Interviewer: The target is a DUF2190 domain-containing protein from Lentisphaeria, possibly one domain of it: MQARYIQRGESIDFLPDRDIAAGEIVIRNGLIGVARIPVKKGTLGSLALSGVFDVTKPVRCAFSVGAAVYWDTVRQSAVTSGEVLLGLAAESSKLNDSHVRVILNSGGITINNNEATLNWQTIN
The binder is an antibody Fv, heavy chain (H:) then light chain (L:), numbered sequentially along each chain: VH: EVKLEESGGGLVQPGGSMKLSCVASGFTFSDYFMNWVRQSPEKGLEWVAEILNKDNGYGTHYAESVKGRFTISRDDSKSSVYLQMNNLRPEDTGIYYCTREQFGKFDYWGQGTLVTVSA VL: DIVLTQSPASLAVSLGQRATISCRASESLRQGKNLYLNWFQQKPGQPPKLLIYSASNLASGVPARFSGSGSGTDFSLNIHPMEEDDIAMYFCQQLLKYPLTFGGGTKLEIK

The predicted pose of the binder on its target:
């Protein structure tokens, strides 16, 4: 059997090594989740791996619907390019909106050593 | 070192045309919005035009007083932004600055180039 | 258009004292958590230099004696302590709505 169904994958359990705030984006080598409630260090919590989230973006930065939305770990905001893909914009944002609406974990994958990048829209 | 260098200003008669250029260096030009801002004793600092970056489709915006007469453009391969000014009027007289913008920060400005529209 | 009204038009301050410059917007410059107001310094013969962005954030390389505050429609630039190098014109700028607009400026001098 090449694959066995385990769960839907909309959320996963995790055991944090630090306190995690509500609404915090948690990144694990390209797997990105959102803690919807606070989780204390060493206690079992849940990360949402799918869903539509309003994500902080810089002033005077806009995304078109379907645009790839990246996460800047230094600025703690959505950006138009980068190494950490959050997903696709669910709707257009205006330059001065404070957030962009993102379909979490949509859009594509990155293969190691930057040898290829697969994009859902490019493949399909 | 970030540098912005305007050129193309000078004396022109009303109804004339002029093209300003601004050459950038020391940063990734294609990531930035570019703006033209002019300054005169009568009106102070006045925003003129903006061109967005590549990721925002190179969208353009203009002050109402210049719309239809001025055209902003950019060439990312030359790290340059331009302002074509047609049907010039005396009230267009001033020092024209190019300035870069990212995330609302207008953090570098050129030295300015003087445009004088006089009979 | 959003009109920015600066006051006073001219201000003289003794060295070491506090200078306060006001900027009032004709409508709110807030959208979400962001405040769409910048402050610039301009010395004679030079282009404007960014001091403060988003109402209160210090631009790179700007001394800590500069600070910005405010909300909605009322904003202030504070300089404390006043130094000789701070003699200049000061402008506020809004970037919430097109057209982008500037205040009329405040001339700051040593008393």
């Amino acid at each position: 059997m090449q694959a066995r169904y385990i769960q839907r994958g909309e959320s996963i359990d995790f055991l944090p090594d630090r306190d995690i705030a509500a609404g915090e984006i948690v990144i694990r080598n390209g797997l990105i989740g959102v803690a919807r409630i606070p989780v204390k260090k060493g206690t079992l919590g849940s990360l949402a791996l799918s869903g539509v989230f309003d994500v902080t973006k810089p002033v005077r930065c806009a995304f078109s619907v379907g645009a790839a939305v990246y996460w800047d770990t230094v600025r703690q905001s959505a950006v138009t390019s980068g190494e950490v893909l959050l997903g696709l914009a669910a709707e257009s944002s205006k330059l001065n909106d404070s957030h962009v609406r993102v379909i979490l974990n949509s859009g594509g994958i990155t293969i190691n050593n930057n040898e290829a990048t697969l994009n859902w829209q490019t493949i399909n | 070192e970030v540098k912005l260098e305007e050129s193309g200003g000078g004396l022109v008669q009303p109804g004339g045309s002029m093209k300003l250029s601004c050459v950038a260096s020391g940063f990734t030009f294609s990531d930035y919005f570019m703006n033209w801002v002019r300054q005169s004793p009568e009106k102070g600092l006045e925003w003129v035009a903006e061109i967005l970056n590549k990721d925002n489709g190179y969208g353009t915006h203009y002050a109402e007083s210049v719309k239809g007469r001025f055209t902003i453009s950019r060439d990312d391969s030359k790290s340059s932004v331009y302002l074509q000014m047609n049907n010039l009027r005396p009230e267009d007289t001033g020092i024209y600055y190019c300035t870069r913008e990212q995330f609302g920060k207008f953090d570098y400005w050129g030295q300015g180039t003087l445009v004088t529209v006089s009979a | 258009d959003i009109v920015l009204t600066q006051s006073p038009a001219s201000l003289a301050v003794s060295l070491g004292q506090r200078a306060t410059i006001s900027c009032r917007a004709s409508e709110s410059l807030r959208q979400g958590k962001n405040l769409y107001l910048n402050w610039f310094q301009q010395k004679p013969g030079q282009p404007p230099k960014l001091l403060i962005y988003s109402a209160s954030n210090l631009a790179s390389g700007v001394p800590a004696r500069f600070s910005g505050s405010g909300s909605g429609t009322d904003f202030s630039l504070n300089i404390h302590p006043m130094e000789e190098d701070d003699i200049a014109m000061y402008f506020c700028q809004q970037l919430l709505k097109y057209p982008l607009t500037f205040g009329g400026g405040t001339k700051l001098e040593i008393k």
How does this starting design sit?

Designer: Every structure and every change in binding here is computed by a model from predicted interfaces, not measured. In the starting pose, target Arg60 is the hub. H:Glu50 and H:Glu101 form salt bridges with it, and H:Phe33 packs against it and target Leu95. In the third heavy loop, H:Phe103 covers target Pro58, Cys61 and Arg75. On the light chain, L:Tyr36 packs on target Val59 and hydrogen-bonds to the backbone of target Asn96.

Interviewer: Round one stays in the third light loop. How would you characterise the impact of L:Leu96Phe + L:Tyr98Trp + L:Leu100Val on the bound state?

Designer: It is predicted to be strongly destabilised, so the parent stays. There, the backbone of L:Leu96 hydrogen-bonds to target Asn96, while L:Tyr98 and L:Leu100 lightly touch target Arg60. The model cannot place the variant reliably, so no contacts explain the loss. The extra bulk of Phe and Trp may crowd the loop, but that is only an inference.

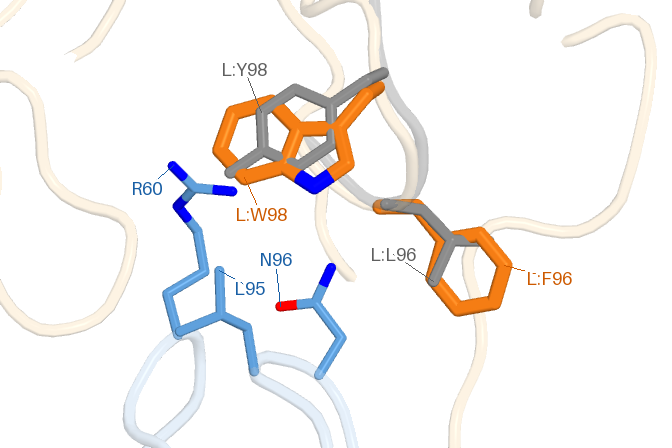
L:Leu96Phe and L:Tyr98Trp near target Arg60, Leu95 and Asn96, with old side chains gray, new ones orange and target residues blue. Dashes in these pictures mark polar contacts in a single prediction; a bond that most other predictions lack is treated as absent in the text.

Interviewer: Round two is H:Phe103Asp + H:Gly104Asn + L:Leu95Thr. Is this variant a stronger or weaker binder than the parent?

Designer: Stronger, by prediction, and it becomes the parent. H:Phe103 gives up its packing on target Pro58, Cys61 and Arg75. H:Asp103 instead hydrogen-bonds to target Thr80, at both side chain and backbone, while its own backbone bonds to target Arg75. H:Asn104 adds hydrogen bonds to target Arg60 and the backbone of target Val59. L:Thr95 now makes its backbone bond to target Arg60 rather than Asn96. Polar side chains probably suit this polar patch, but the whole pose shifts, so the credit is shared.

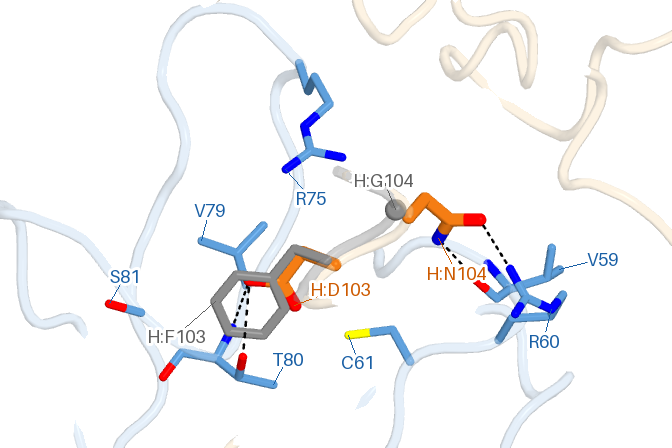
H:Phe103Asp and H:Gly104Asn around target Val59, Arg60, Arg75 and Thr80, with the old binder laid onto the new pose.

Interviewer: Round three takes one residue from each chain. What does H:Lys105Leu + L:Asn34Leu do to binding?

Designer: It is predicted to strengthen binding, and the pair is carried forward. H:Lys105 sits close to target Arg75, positive beside positive; H:Leu105 touches that arginine only lightly, but the likely repulsion is gone. In the first light loop, L:Asn34 trades a hydrogen bond to target Ser77 for L:Leu34's packing on target Pro58, Arg75 and Ser77. The two substitutions aren't separated.

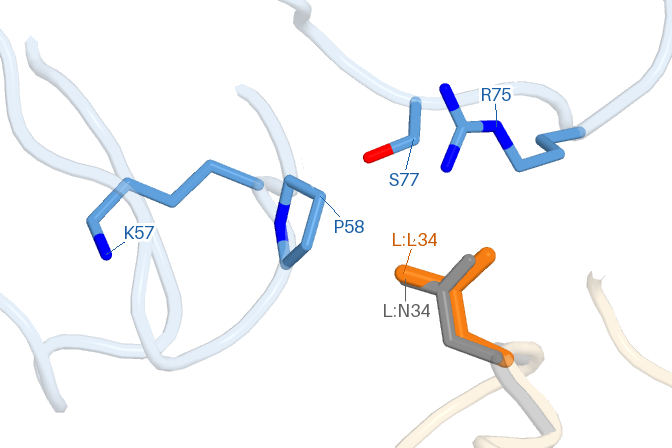
L:Asn34Leu beside target Lys57, Pro58, Arg75 and Ser77.

Interviewer: Next come H:Gly57Asn + H:Gln102Ile + L:Gly32Asp. How do they alter the way the binder recognises the target?

Designer: Recognition is essentially unchanged in the prediction, and the parent is kept. H:57 has no lasting target contact with either residue. H:Gln102 loses its hydrogen bond to target Thr80, leaving H:Ile102 grazing target Thr80 and Ser81. L:Asp32 gains only a glancing touch on target Thr56 and Ser98. My inference is that these positions are peripheral.

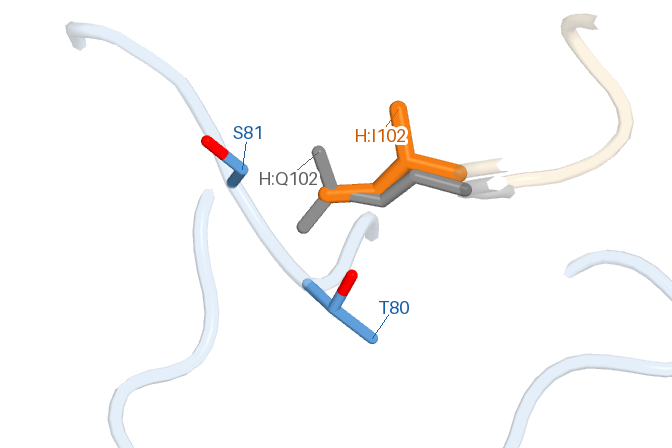
H:Gln102Ile near target Thr80 and Ser81.

Interviewer: Round five stays on the light chain. How would you characterise the impact of L:Gln31Leu + L:Asn57Ile on the bound state?

Designer: It is predicted to be about unaltered, so the parent remains. L:Gln31 only skims target Val59, Asn96 and Ser98, and L:Leu31 keeps just the Val59 touch. In the second light loop, L:Ile57 holds the packing on target Val74 and extends it to Arg75. Elsewhere, H:Asn104 loses its hydrogen bond to target Arg60, so small gains and losses may cancel.

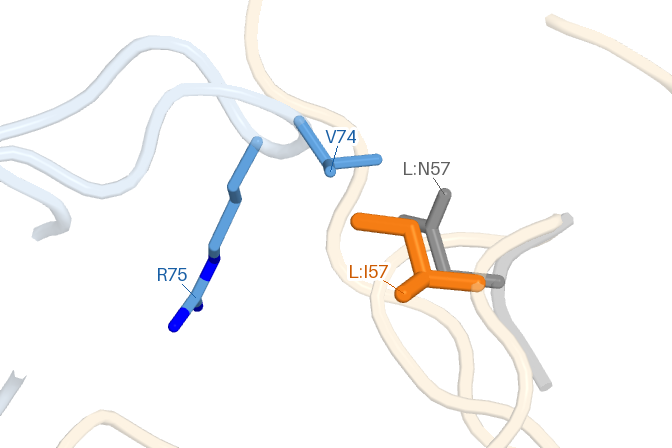
L:Asn57Ile against target Val74 and Arg75.

Interviewer: Round six is L:Tyr36Trp + L:Ser54Gln + L:Leu96Tyr. Stronger or weaker than the parent?

Designer: Much weaker, by prediction; the parent stays. L:Tyr36 packs on target Pro58 and Val59 and hydrogen-bonds to the backbone of Val59. L:Trp36 keeps the packing but loses that bond. L:Gln54 still packs on target Arg75, and L:Tyr96 packs more fully on target Val59. L:Gln31 even gains backbone bonds to target Lys57 and Val59. The lost tyrosine bond may matter, though three substitutions came together.

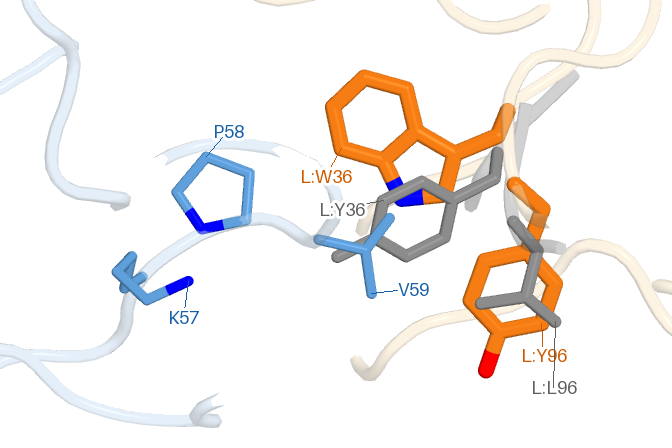
L:Tyr36Trp and L:Leu96Tyr around target Lys57, Pro58 and Val59.

Interviewer: What does L:Leu34Phe + L:Tyr98Asp + L:Leu100Thr do to binding?

Designer: It is predicted to weaken binding, so nothing is carried forward. L:Phe34 still packs on target Pro58 and Ser77 but leaves Arg75 for Thr56 and Lys57. L:Tyr98 both packs on and hydrogen-bonds to target Arg60; L:Asp98 replaces that with a salt bridge. L:Thr100 loses L:Leu100's packing on the same arginine. The new charge pair evidently doesn't make up for the rest, and the contacts don't single out a culprit.

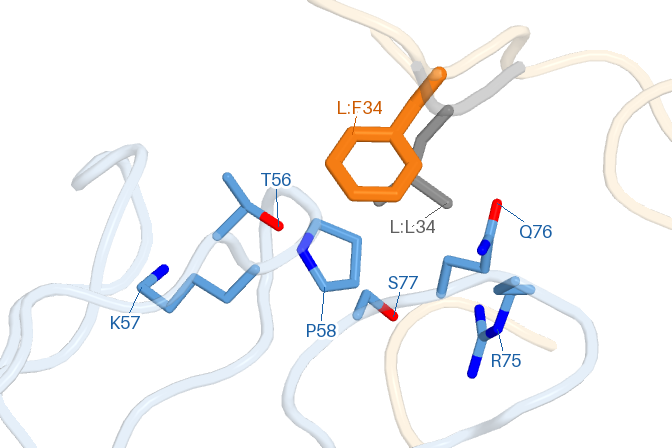
L:Leu34Phe beside target Thr56, Lys57, Pro58, Arg75 and Ser77.

Interviewer: Round eight is H:Met34Ile + H:Gln102Ile + L:Gly32Asp. How does it alter recognition of the target?

Designer: Recognition is predicted to hold about level, and the parent is unchanged. H:34, in the first heavy loop, has no steady target contact before or after. H:Ile102 again swaps a hydrogen bond to target Thr80 for light touches there and on Ser81, and L:Asp32 again grazes target Thr56 and Ser98. The lost bond is probably worth little here.

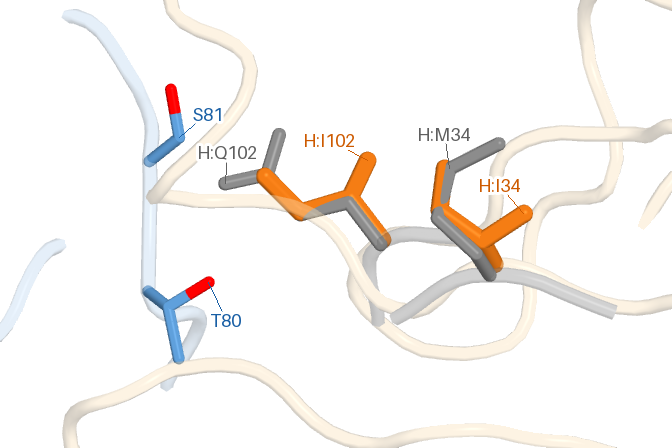
H:Gln102Ile and H:Met34Ile, with target Thr80 and Ser81.

Interviewer: How would you characterise the impact of H:Phe33Trp + H:Leu105His + L:Leu34Asn on the bound state?

Designer: It is predicted to be destabilised, and the parent stays. H:Trp33 keeps the packing on target Leu95 and adds Arg60. H:His105 gains packing and a hydrogen bond at target Arg75. L:Asn34 recovers its bond to target Ser77 but gives up packing on Pro58. That lost greasy contact is a plausible cost, though the trio can't be untangled.

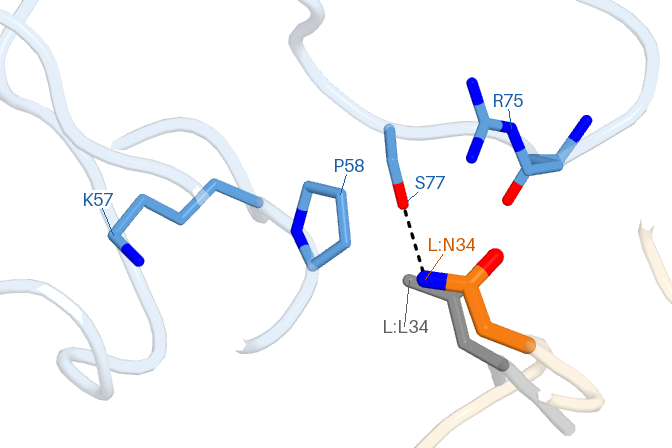
L:Leu34Asn beside target Lys57, Pro58, Arg75 and Ser77.

Interviewer: Round ten is L:Gly32Asp + L:Asn57Ile + L:Lys97Glu. Stronger or weaker than the parent?

Designer: Neither; the prediction puts it about on par, so the parent is retained. L:Asp32 brushes target Ser98, and L:97 makes no steady contact as lysine or glutamate. L:Ile57 again packs on target Val74 and Arg75, while L:Leu34 lets go of Arg75. That exchange may be why little changes.

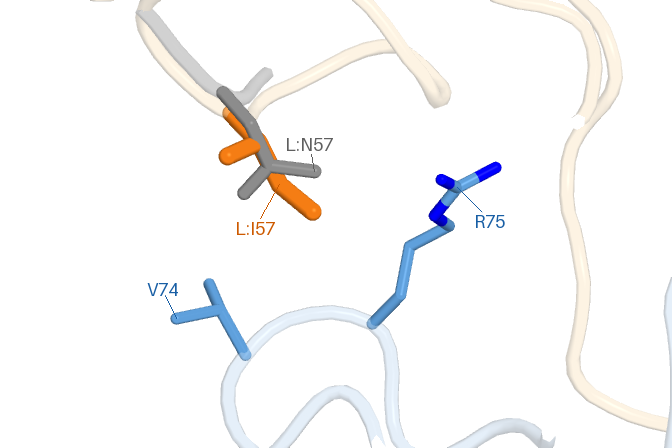
L:Asn57Ile with target Val74 and Arg75.

Interviewer: What does H:Asn104His + H:Leu105Phe + L:Ser54Met do to binding?

Designer: It is predicted to weaken binding severely, and the parent stays. H:His104 keeps the hydrogen bond to the backbone of target Val59 but replaces the one to Arg60 with packing. H:Phe105 packs more fully on target Arg75, where L:Met54 also stays packed. These contacts look respectable and don't explain so large a drop.

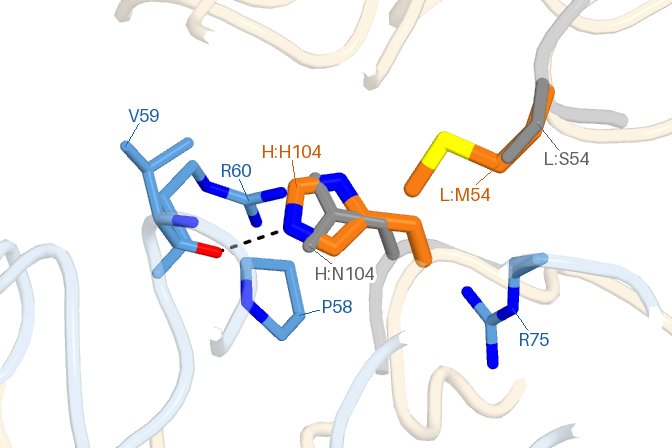
H:Asn104His and L:Ser54Met around target Pro58, Val59, Arg60 and Arg75.

Interviewer: Round twelve is H:Gln102Ile + L:Asn57Ile + L:Tyr98Glu. How does it alter recognition?

Designer: Recognition is predicted to improve, and this variant becomes the parent. L:Tyr98's packing and hydrogen bond on target Arg60 give way to a salt bridge from L:Glu98. H:Ile102 loses the Thr80 bond, and L:Ile57 spreads over target Val74 and Arg75. Both isoleucines came out level in earlier mixtures, so the opposite charge at L:98 is the likelier source of the gain, but no round isolates it.

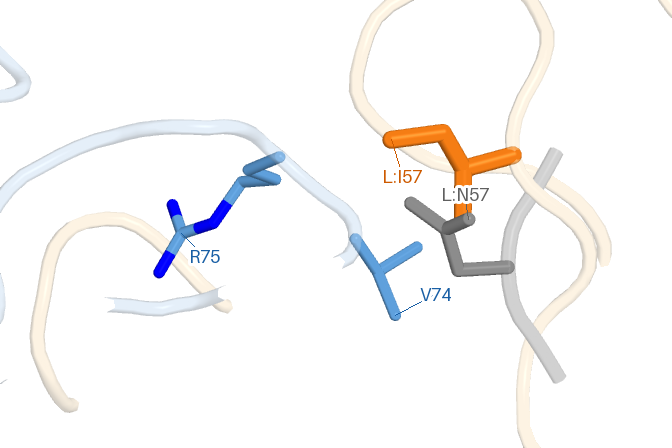
L:Asn57Ile on target Val74 and Arg75.

Interviewer: How would you characterise the impact of H:Phe33Val + H:Asp103Val + H:Phe106Gln on the bound state?

Designer: It is predicted to be strongly destabilised, so the parent stays. H:Val33 loses the packing on target Leu95. H:Val103 keeps its backbone bond to target Arg75 and packs on Pro58, Arg75 and Val79, but both side-chain bonds to Thr80 vanish. H:Gln106 loses a faint touch on Arg60. Valine cannot replace aspartate's hydrogen bonds, which probably contributes.

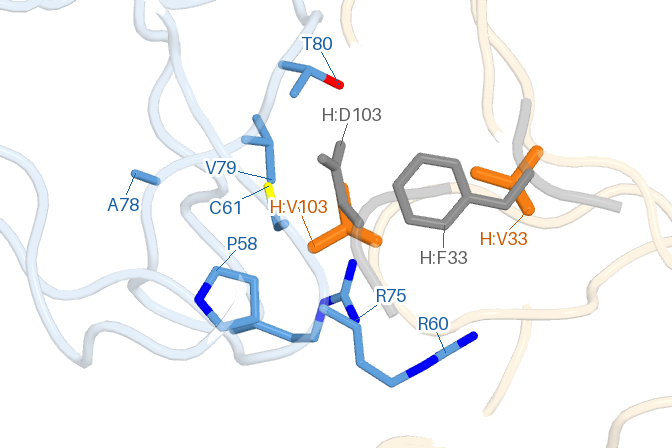
H:Asp103Val and H:Phe33Val near target Pro58, Arg75, Val79 and Thr80.

Interviewer: Round fourteen is H:Glu50Ser + L:Leu34Ile + L:Tyr53Val. Stronger or weaker than the parent?

Designer: About on par, by prediction, and the parent is kept. H:Glu50's salt bridge with target Arg60 becomes a hydrogen bond from H:Ser50. L:Ile34 still packs on target Thr56 and Pro58 but drops Ser77. L:Val53, in the framework, only grazes Arg75, where L:Tyr53 had packed. Other acids still pair with Arg60, which may cushion the change.

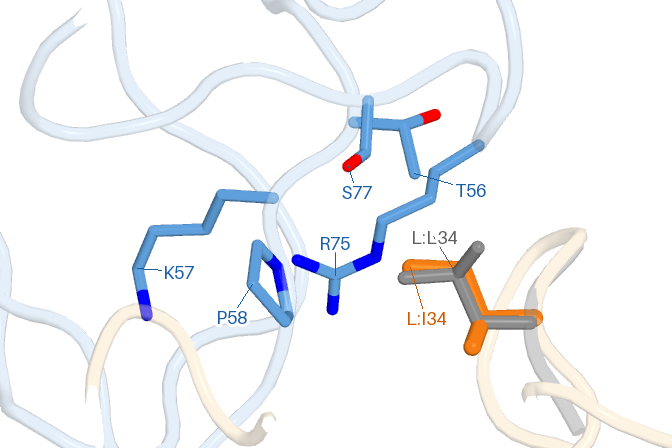
L:Leu34Ile beside target Thr56, Lys57, Pro58, Arg75 and Ser77.

Interviewer: What does H:Glu50Arg + H:Asp103Tyr + L:Glu98Leu do to binding?

Designer: It is predicted to weaken binding severely; the parent stays. The substitutions remove two salt bridges to target Arg60 and aspartate's bonds to target Thr80. H:Arg50 also puts positive charge where the parent meets a positive residue, a likely source of repulsion. The model has no trustworthy pose for the variant, so its new contacts can't be read.

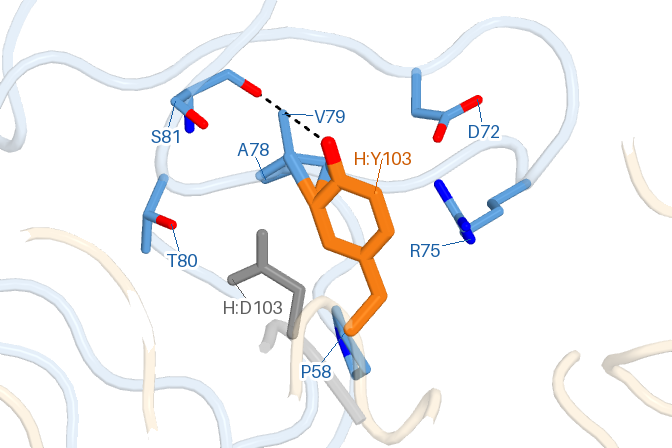
H:Asp103Tyr with target Pro58, Arg75, Val79 and Thr80.

Interviewer: And H:Phe33Gly + L:Leu34Asp + L:Tyr36Ile: how does it alter recognition?

Designer: Recognition is predicted to worsen greatly, and the parent stands. At risk are H:Phe33's packing on target Leu95, L:Leu34's on Thr56, Pro58 and Ser77, and L:Tyr36's packing and backbone bond at Val59. Again the variant's placement is unreliable. Losing two aromatic rings and burying a charge at L:34 could plausibly all hurt.

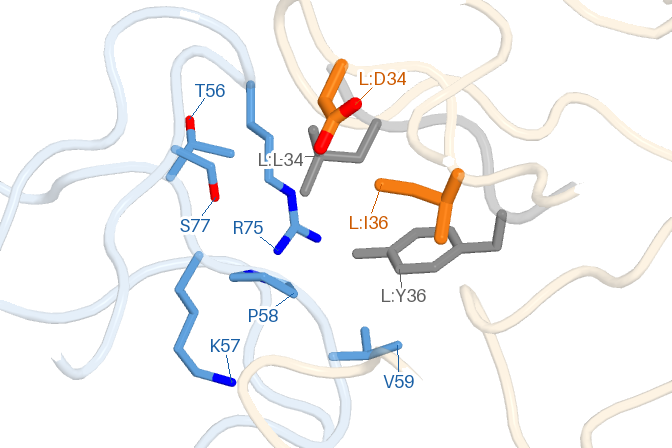
L:Leu34Asp and L:Tyr36Ile around target Thr56, Pro58, Val59 and Ser77.

Interviewer: So which design finishes best?

Designer: The round-twelve variant, predicted to bind far better than the start: VH: EVKLEESGGGLVQPGGSMKLSCVASGFTFSDYFMNWVRQSPEKGLEWVAEILNKDNGYGTHYAESVKGRFTISRDDSKSSVYLQMNNLRPEDTGIYYCTREIDNLFDYWGQGTLVTVSA VL: DIVLTQSPASLAVSLGQRATISCRASESLRQGKLLYLNWFQQKPGQPPKLLIYSASILASGVPARFSGSGSGTDFSLNIHPMEEDDIAMYFCQQTLKEPLTFGGGTKLEIK

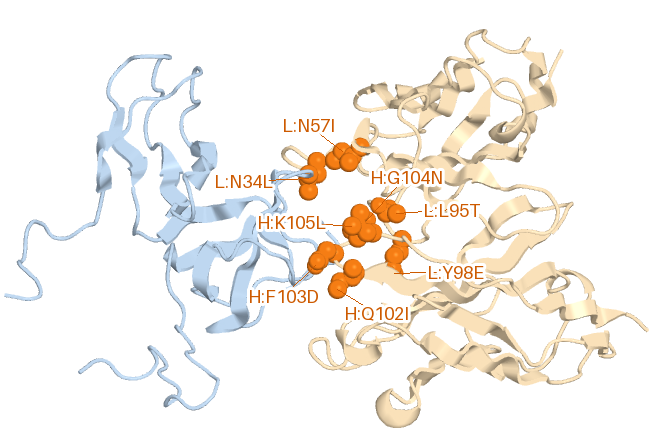
The whole final complex, target pale blue and binder pale orange, with side chains that differ from the start as orange spheres.

Interviewer: What does this target want from a binder?

Designer: The predictions favor acids around target Arg60: H:Glu50, H:Glu101 and L:Glu98. Serine is tolerated at H:50 in one mixture; arginine appears only in a badly losing one. At L:98, aspartate also forms the salt bridge, yet its mixture loses, so charge alone isn't a guarantee.

At target Thr80, they favor H:Asp103, a compact hydrogen-bonding side chain; valine and tyrosine there both appear in heavy losses. H:Asn104 suits target Val59 and Arg60 better than histidine, as far as one mixture can show.

Around target Pro58, they favor a mid-sized aliphatic at L:34: leucine, with isoleucine about level. Phenylalanine, asparagine and aspartate there all come in losing mixtures. L:Tyr36 offers both a ring and a hydrogen bond, and H:Phe33 covers target Leu95; no replacement tried at either comes out ahead. L:Leu96 is also best left alone, since both larger aromatics sit in large losses.

Near target Arg75, avoid positive charge: H:Leu105 replaces a lysine in a winning pair. H:102 and L:57 are more forgiving, and isoleucine fits both. Since nearly every round mixes substitutions, these are leanings to test one at a time, not rules.